# A helical minibinder against an Enterococcus DUF2513 protein

A valine tucked among acidic residues marks a loop on the target, a DUF2513 domain-containing protein from Enterococcus. The site spans this loop, a short helix and neighbouring strands. No experiments were used: all structures and binding effects here are computational predictions.

Target sequence, possibly one domain of the protein: MKLNHDCIRDLMLSVEENLKIDEVLESSDLESFAFFSKYSEEDIVYTILKLSEAHYLKVETQYGDDTLQTLLITDVTWSGHQFLDTIRDNKVWKNTKSIVSKFSSVSVTLLKEVASTVLLEMIHKQINQS

Starting binder, 73 residues: QKEELEREIKRLKKLKRKAKRGLRKVLKARERANPTGEDEEAIEQYFFNAITFFSRVIRALRSAIRRLERLLQ

The binder's first helix lies against the target's loop and strands, while its second reaches the target's Glu26, Ser28, Glu31 and Gln62. Every change is to the binder, and each variant is compared with the parent, the best design up to that point.

## Leu23 to Ser, Lys28 to Tyr, Ser55 to Ala, Arg56 to Asn

Predicted binding is essentially unchanged, and the parent stays. In the first helix, Ser23 keeps leucine's contact with target Val24 but no longer reaches target Leu72, while binder Lys20 gains packing against that same valine. The other three positions make little or no contact before or after.

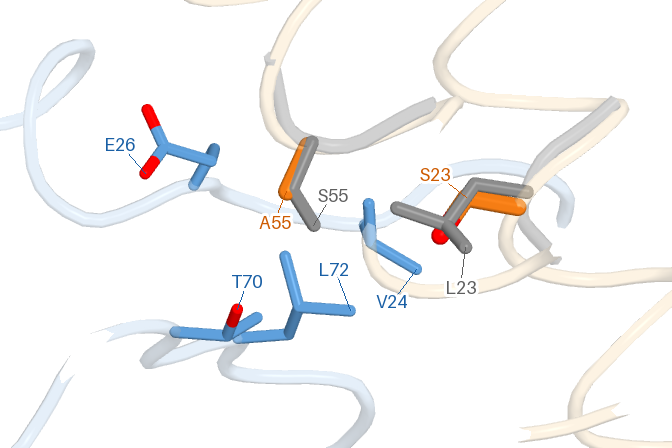
Leu23 to Ser and Ser55 to Ala near target Val24, Glu26, Thr70 and Leu72, with old side chains gray, new ones orange and target residues blue. The close-ups each come from a single predicted structure, whose polar contacts are dashed; the discussion ignores those that don't recur across predictions.

## Arg24 to Gln, Phe48 to Met, Ile51 to Ala, Arg66 to Lys

These changes are expected to hurt badly and are dropped. No reliable pose emerges, so only the old contacts offer clues. Arg24 lies along the target's loop and pairs with target Asp75, a salt bridge neutral glutamine cannot form. Phe48 and Ile51, in the second helix, both rest against target Gln62, whereas Arg66 only grazes the target.

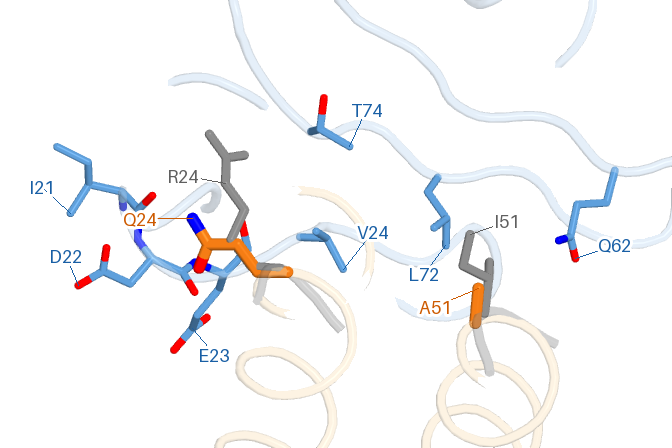
Arg24 to Gln and Ile51 to Ala, overlaid on the earlier pose near target residues 21–24, Gln62 and Thr74.

## Thr52 to Ser, Val57 to Arg

The pair is predicted to strengthen binding and is carried forward. Ser52 gives up threonine's hydrogen bond to target Gln62, and position 57 has no stable contact with either side chain. The contacts do not explain the gain.

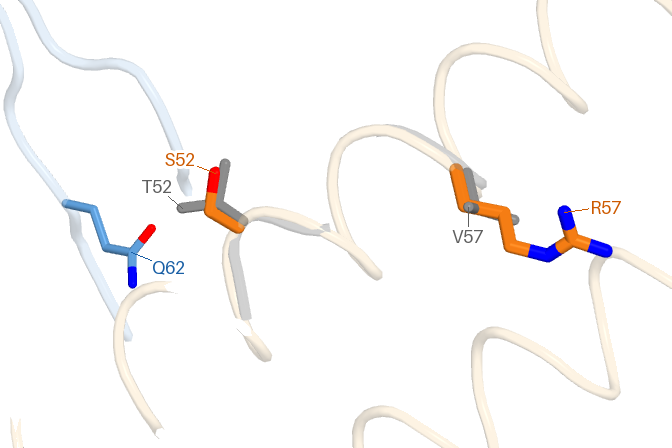
Thr52 to Ser and Val57 to Arg, shown with target Gln62.

## Arg24 to Lys, Arg66 to Val

This variant outperforms the parent in silico and replaces it. Lys24 loses the salt bridge to target Asp75, but keeps hydrogen bonds to the backbone of target Glu23 and Thr74 and adds one to Ile21. A compact ammonium group may suit this cluster of backbone carbonyls. Val66 abandons a salt bridge that Arg66 makes with target Glu31 in this parent, while binder Arg62 gains packing there.

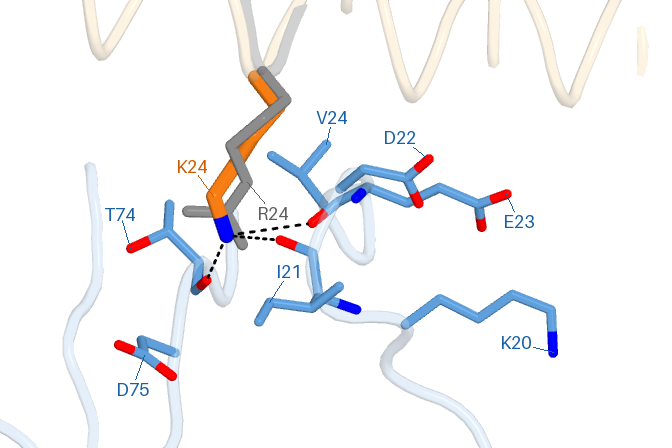
Arg24 to Lys beside target residues 20–24, Thr74 and Asp75.

## Glu31 to Gly, Phe48 to Leu

Binding is predicted to weaken sharply, with no dependable pose, so neither change is kept. Binder Glu31 forms a salt bridge with target Lys58 in the parent; glycine removes the charge and tends to loosen helices. Leucine also offers target Gln62 less surface than Phe48's ring. Either could be responsible.

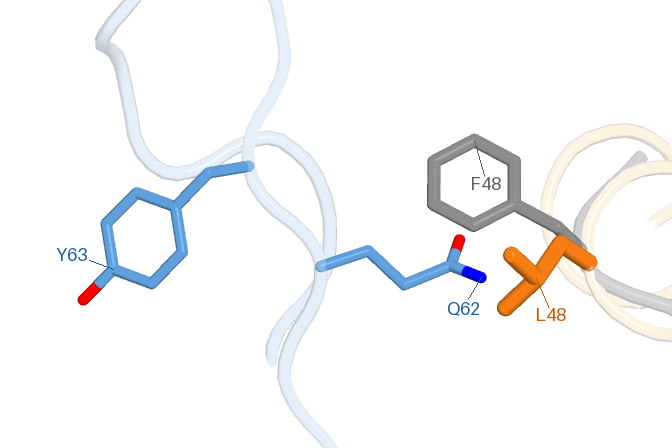
Phe48 to Leu near target Gln62 and Tyr63.

## Lys20 to Arg, Arg30 to Thr

The result is a far poorer predicted binder, too uncertain to place, and the parent stands. Binder Lys20 bridges target Glu23 and Asp29, and Arg30 pairs with target Glu60. Arginine preserves the first charge in a bulkier form, while threonine removes the second.

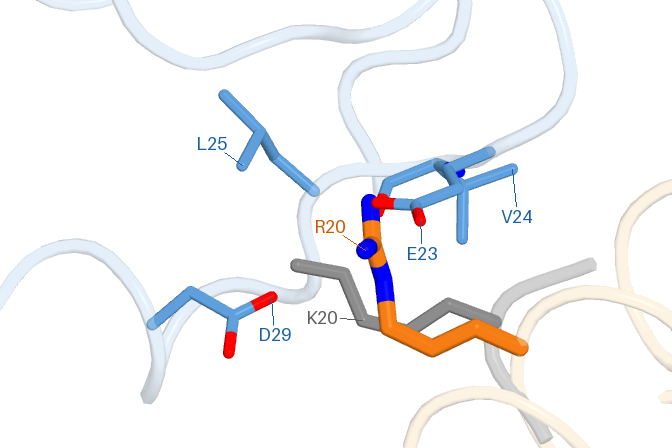
Lys20 to Arg, overlaid on the earlier pose near target Glu23, Val24, Leu25 and Asp29.

## Leu23 to Ile, Ile51 to Met

This variant underperforms in silico and is set aside. Ile23 touches target Val24 and Leu72 just as leucine does, but Met51 only brushes target Gln62. That lost packing may outweigh a new hydrogen bond from binder Ser55 to target Glu26.

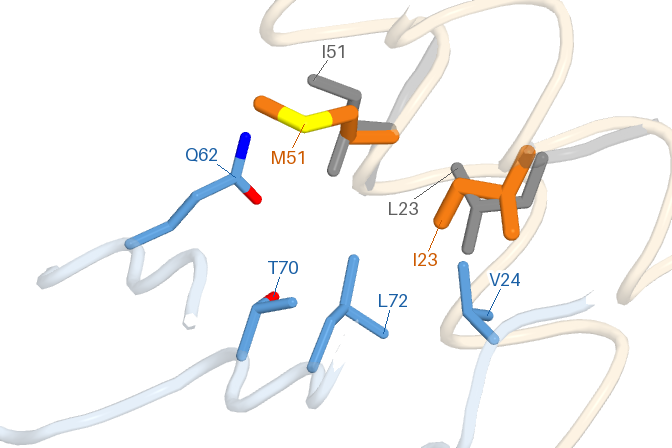
Leu23 to Ile and Ile51 to Met near target Val24, Gln62, Thr70 and Leu72.

## Leu23 to Val, Arg30 to Met, Arg59 to Asn, Arg62 to Ser

The set is predicted to diminish binding greatly and is discarded; no convincing complex forms. Besides shortening the side chain against target Val24, it removes three salt bridges: binder Arg30 to target Glu60, Arg59 to target Glu26 and Arg62 to target Glu31. Losing so much charge opposite an acidic surface is the likely cause.

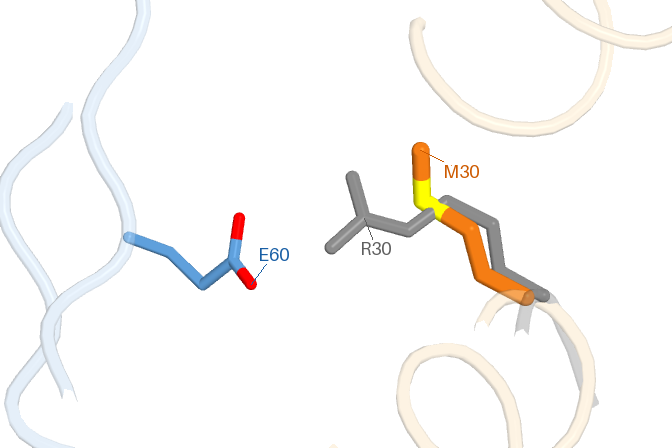
Arg30 to Met, overlaid on the earlier pose beside target Glu60.

## Lys16 to Ile, Arg17 to Lys, Arg59 to Asn, Arg62 to Tyr

These changes are expected to hurt severely, leaving the pose unresolved and the parent in place. Arg17 is peripheral, but Lys16 pairs with target Asp29. Neither asparagine nor tyrosine can replace the charges that Arg59 and Arg62 present around the target's short helix.

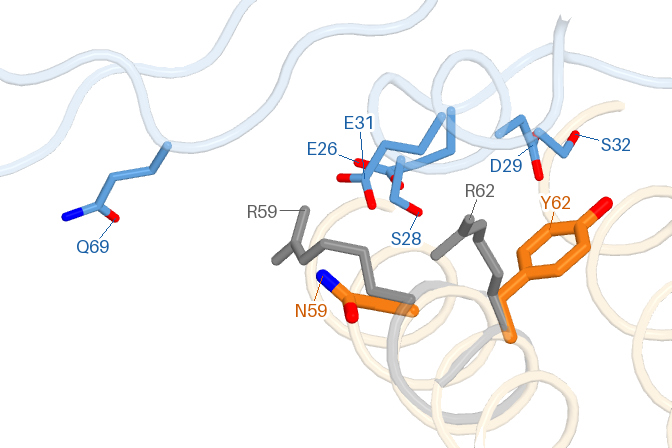
Arg59 to Asn and Arg62 to Tyr, overlaid on the earlier pose near target Glu26, Ser28 and Glu31.

## Lys24 to Ile, Ile51 to Met

The variant falls far behind in silico, lacks a trustworthy pose and is dropped. Isoleucine's side chain cannot donate Lys24's three hydrogen bonds to the target backbone. Met51 accompanied a milder loss earlier, which casts suspicion on Ile24 without isolating it.

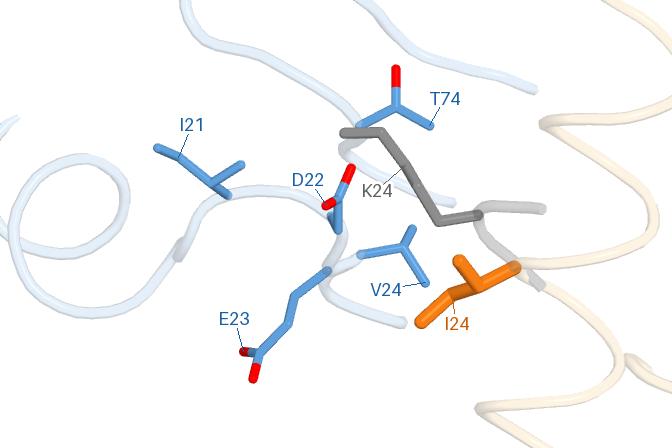
Lys24 to Ile beside target residues 21–24 and Thr74.

## Arg17 to Phe, Lys24 to Glu, Phe48 to Leu, Arg59 to Ala

A much poorer predicted binder results, with no credible placement, and it is not kept. Glu24 would bring negative charge to backbone carbonyls and an acidic loop. The variant also removes Phe48's ring from target Gln62, Arg59's bridge to target Glu26 and Arg17's marginal contact.

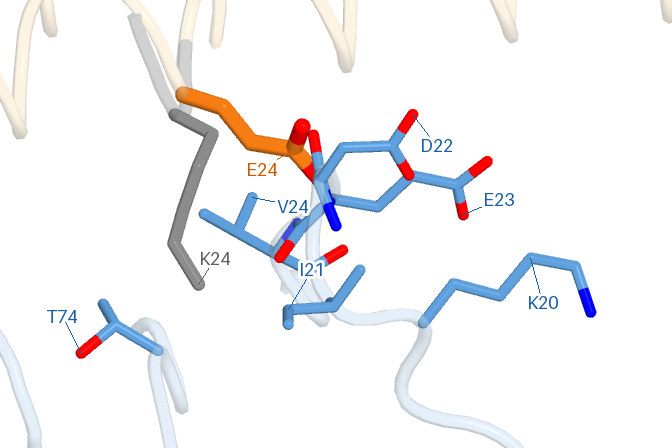
Lys24 to Glu, overlaid on the earlier pose near target residues 20–24 and Thr74.

## Lys20 to Leu, Lys24 to Asp

Together these are predicted to weaken binding drastically, and the parent is retained. The model cannot settle on a pose. Both lysines face the target's acidic loop, so making one hydrophobic and the other negative probably trades attraction for repulsion.

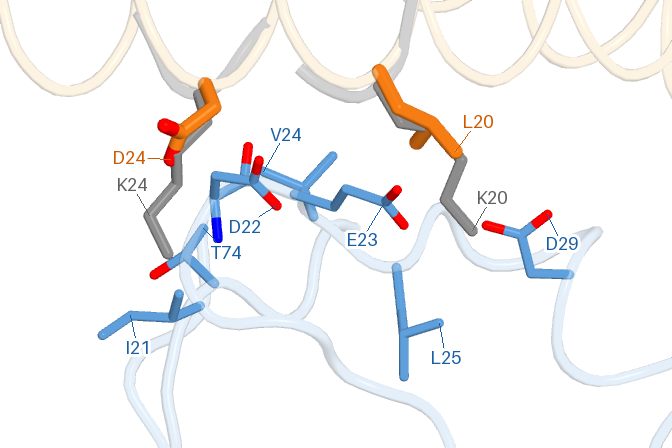
Lys20 to Leu and Lys24 to Asp, overlaid on the earlier pose near target residues 21–25, Asp29 and Thr74.

## Ile51 to Val, Arg59 to Trp

This pair underperforms heavily in silico, gives no reliable complex and is dropped. Valine has less reach toward target Gln62. Tryptophan offers bulk where Arg59 lies against target Glu26 and Ser28, but no charge to pair with the glutamate.

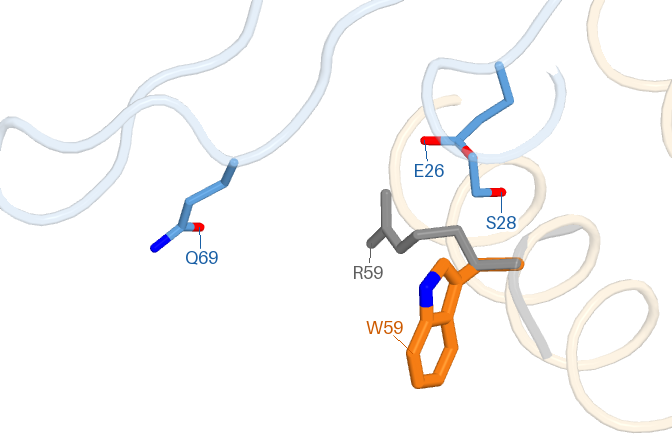
Arg59 to Trp, overlaid on the earlier pose near target Glu26, Ser28 and Gln69.

## Phe48 to Asn, Arg59 to His

Predicted binding is greatly diminished and the pose is uncertain, so the parent remains. Small, polar asparagine is unlikely to cover target Gln62 as Phe48 does. Histidine, shorter than arginine and mostly neutral, is a weak partner for target Glu26.

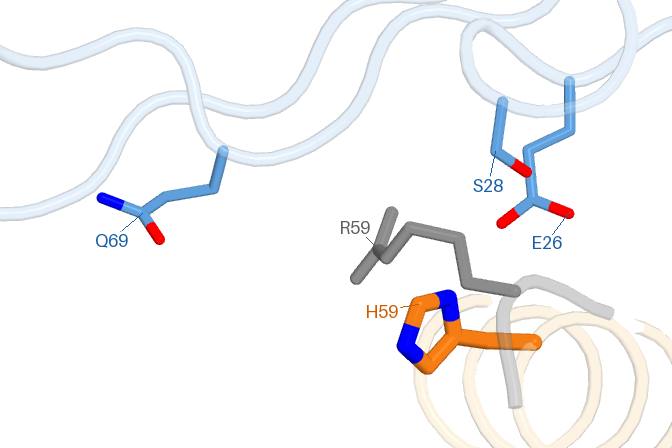
Arg59 to His near target Glu26, Ser28 and Gln69.

## Glu31 to Asp, Arg59 to Tyr

The changes are expected to hurt substantially and are not kept. Binder Asp31 preserves the salt bridge to target Lys58, but Tyr59 leaves target Glu26 and Ser28 for Gln69. Binder Lys16 switches from target Asp29 to Glu26, and Leu23 loses target Leu72. This rearrangement suggests that Arg59 helps hold the binder in position.

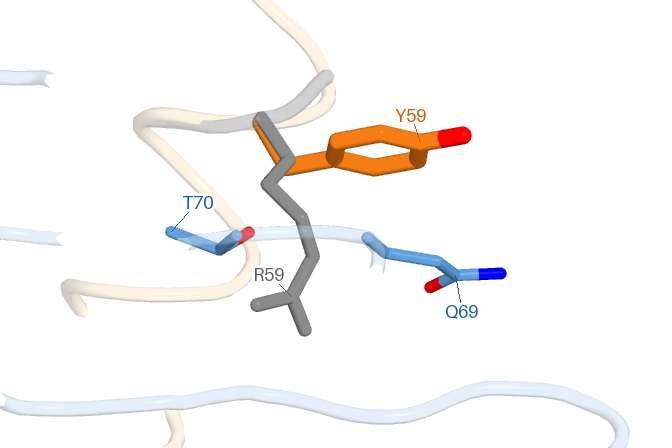
Arg59 to Tyr near target Gln69 and Thr70, with the old binder overlaid on the new pose.

## Arg17 to Asp, Leu27 to Ser

This is a far poorer predicted binder, without a dependable pose, and is discarded. Leu27 sits against target Glu60 and Thr74 on the strands, a surface serine is probably too small to cover. Asp17 also puts an acid near target Glu23, which arginine only grazes.

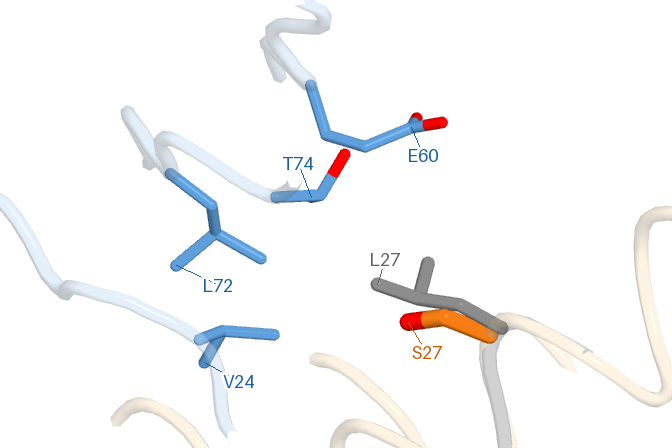
Leu27 to Ser, overlaid on the earlier pose near target Val24, Glu60, Leu72 and Thr74.

## Gln1 to Ser, Lys2 to Arg, Leu23 to Ala, Ile43 to Val

The combination is predicted to boost binding and becomes the parent. Only position 23 touches the target: alanine keeps Val24 and releases Leu72. Binder Lys20 gains packing on target Val24 and Leu25, plus a backbone-to-backbone hydrogen bond with Val24. A smaller side chain may let the helix settle closer, though the other three changes could contribute.

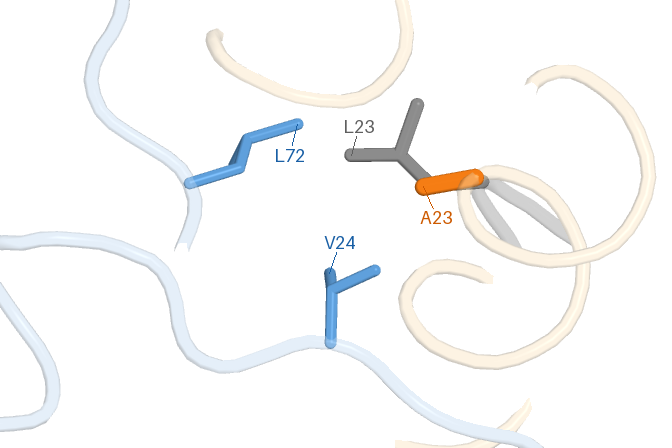
Leu23 to Ala beside target Val24 and Leu72.

## Ile51 to Leu, Ser55 to Arg

Despite new contacts, binding is predicted to weaken greatly, and the pair is dropped. Where Ser55 simply touches target Thr70, arginine also reaches Glu26 and hydrogen-bonds to Thr70 and the Gln69 backbone. However, Leu51 keeps target Glu60 but loses Gln62, and binder Arg59 leaves target Ser28. The long side chain may crowd the second helix.

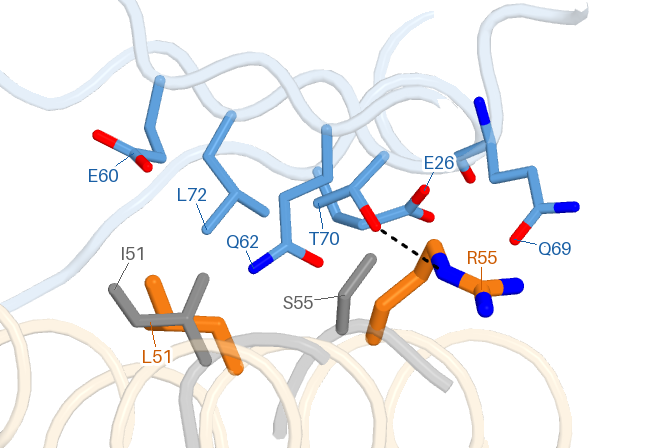
Ile51 to Leu and Ser55 to Arg near target Glu26, Glu60, Gln62, Gln69 and Thr70.

## Ala23 to Leu, Arg62 to His

The variant underperforms in silico and is not kept. Leu23 regains target Leu72, but binder Lys20 loses its backbone bond to target Val24 and its contact with Leu25, consistent with leucine propping the helix away. His62 swaps arginine's salt bridge with target Glu31 for a hydrogen bond and gives up the bond to the target's Ser28 backbone.

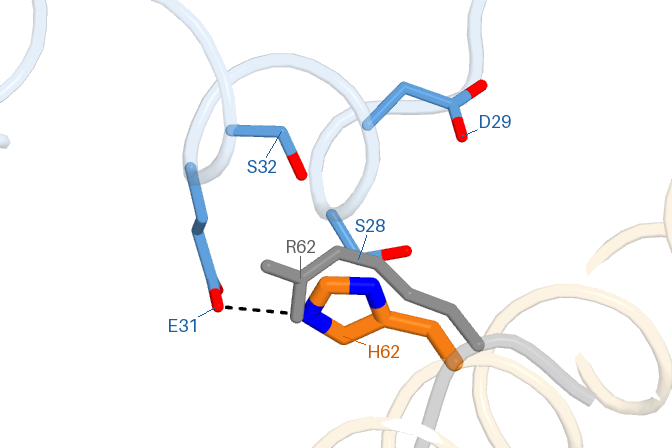
Arg62 to His near target Ser28, Asp29, Glu31 and Ser32.

## The resulting design

The best design is the variant that introduces Ala23. It carries Gln1 to Ser, Lys2 to Arg, Leu23 to Ala, Arg24 to Lys, Ile43 to Val, Thr52 to Ser, Val57 to Arg and Arg66 to Val. It far outperforms the start in silico, with a confidently modelled interface.

Final sequence: SREELEREIKRLKKLKRKAKRGAKKVLKARERANPTGEDEEAVEQYFFNAISFFSRRIRALRSAIVRLERLLQ

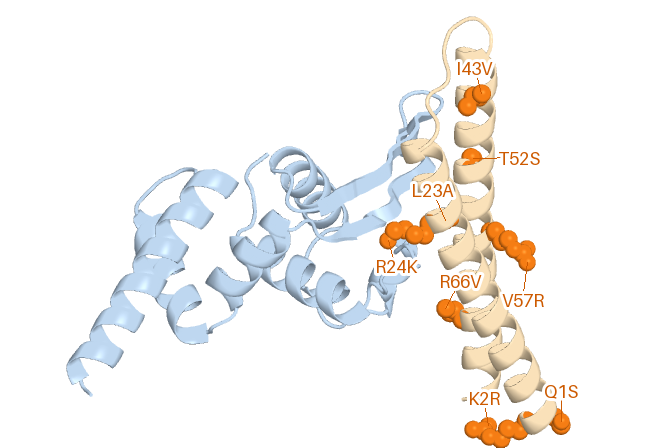
The final complex, with the target pale blue, the binder pale orange and side chains that differ from the start as orange spheres.

## What the target wants

Because changes come in groups, preferences at single positions are inferences. The predictions favor a positively charged binder face: Lys16 and Lys20 toward target Asp29, Arg21 toward target Glu23, Arg30 toward target Glu60, Arg59 toward target Glu26 and Arg62 toward target Glu31. Binder Lys24 supplies hydrogen bonds to the target backbone, and an acid at binder position 31 meets target Lys58.

For packing, they favor a small residue at binder position 23 against target Val24, Leu27 on the target's strands, and Phe48 and Ile51 against target Gln62, with position 55 kept small.

The predictions argue against acids facing the target's loop, a hydrophobic residue at binder position 24 and replacing Arg59. Every variant that alters Phe48, Ile51 or Arg59 underperforms in silico, even when it adds contacts elsewhere.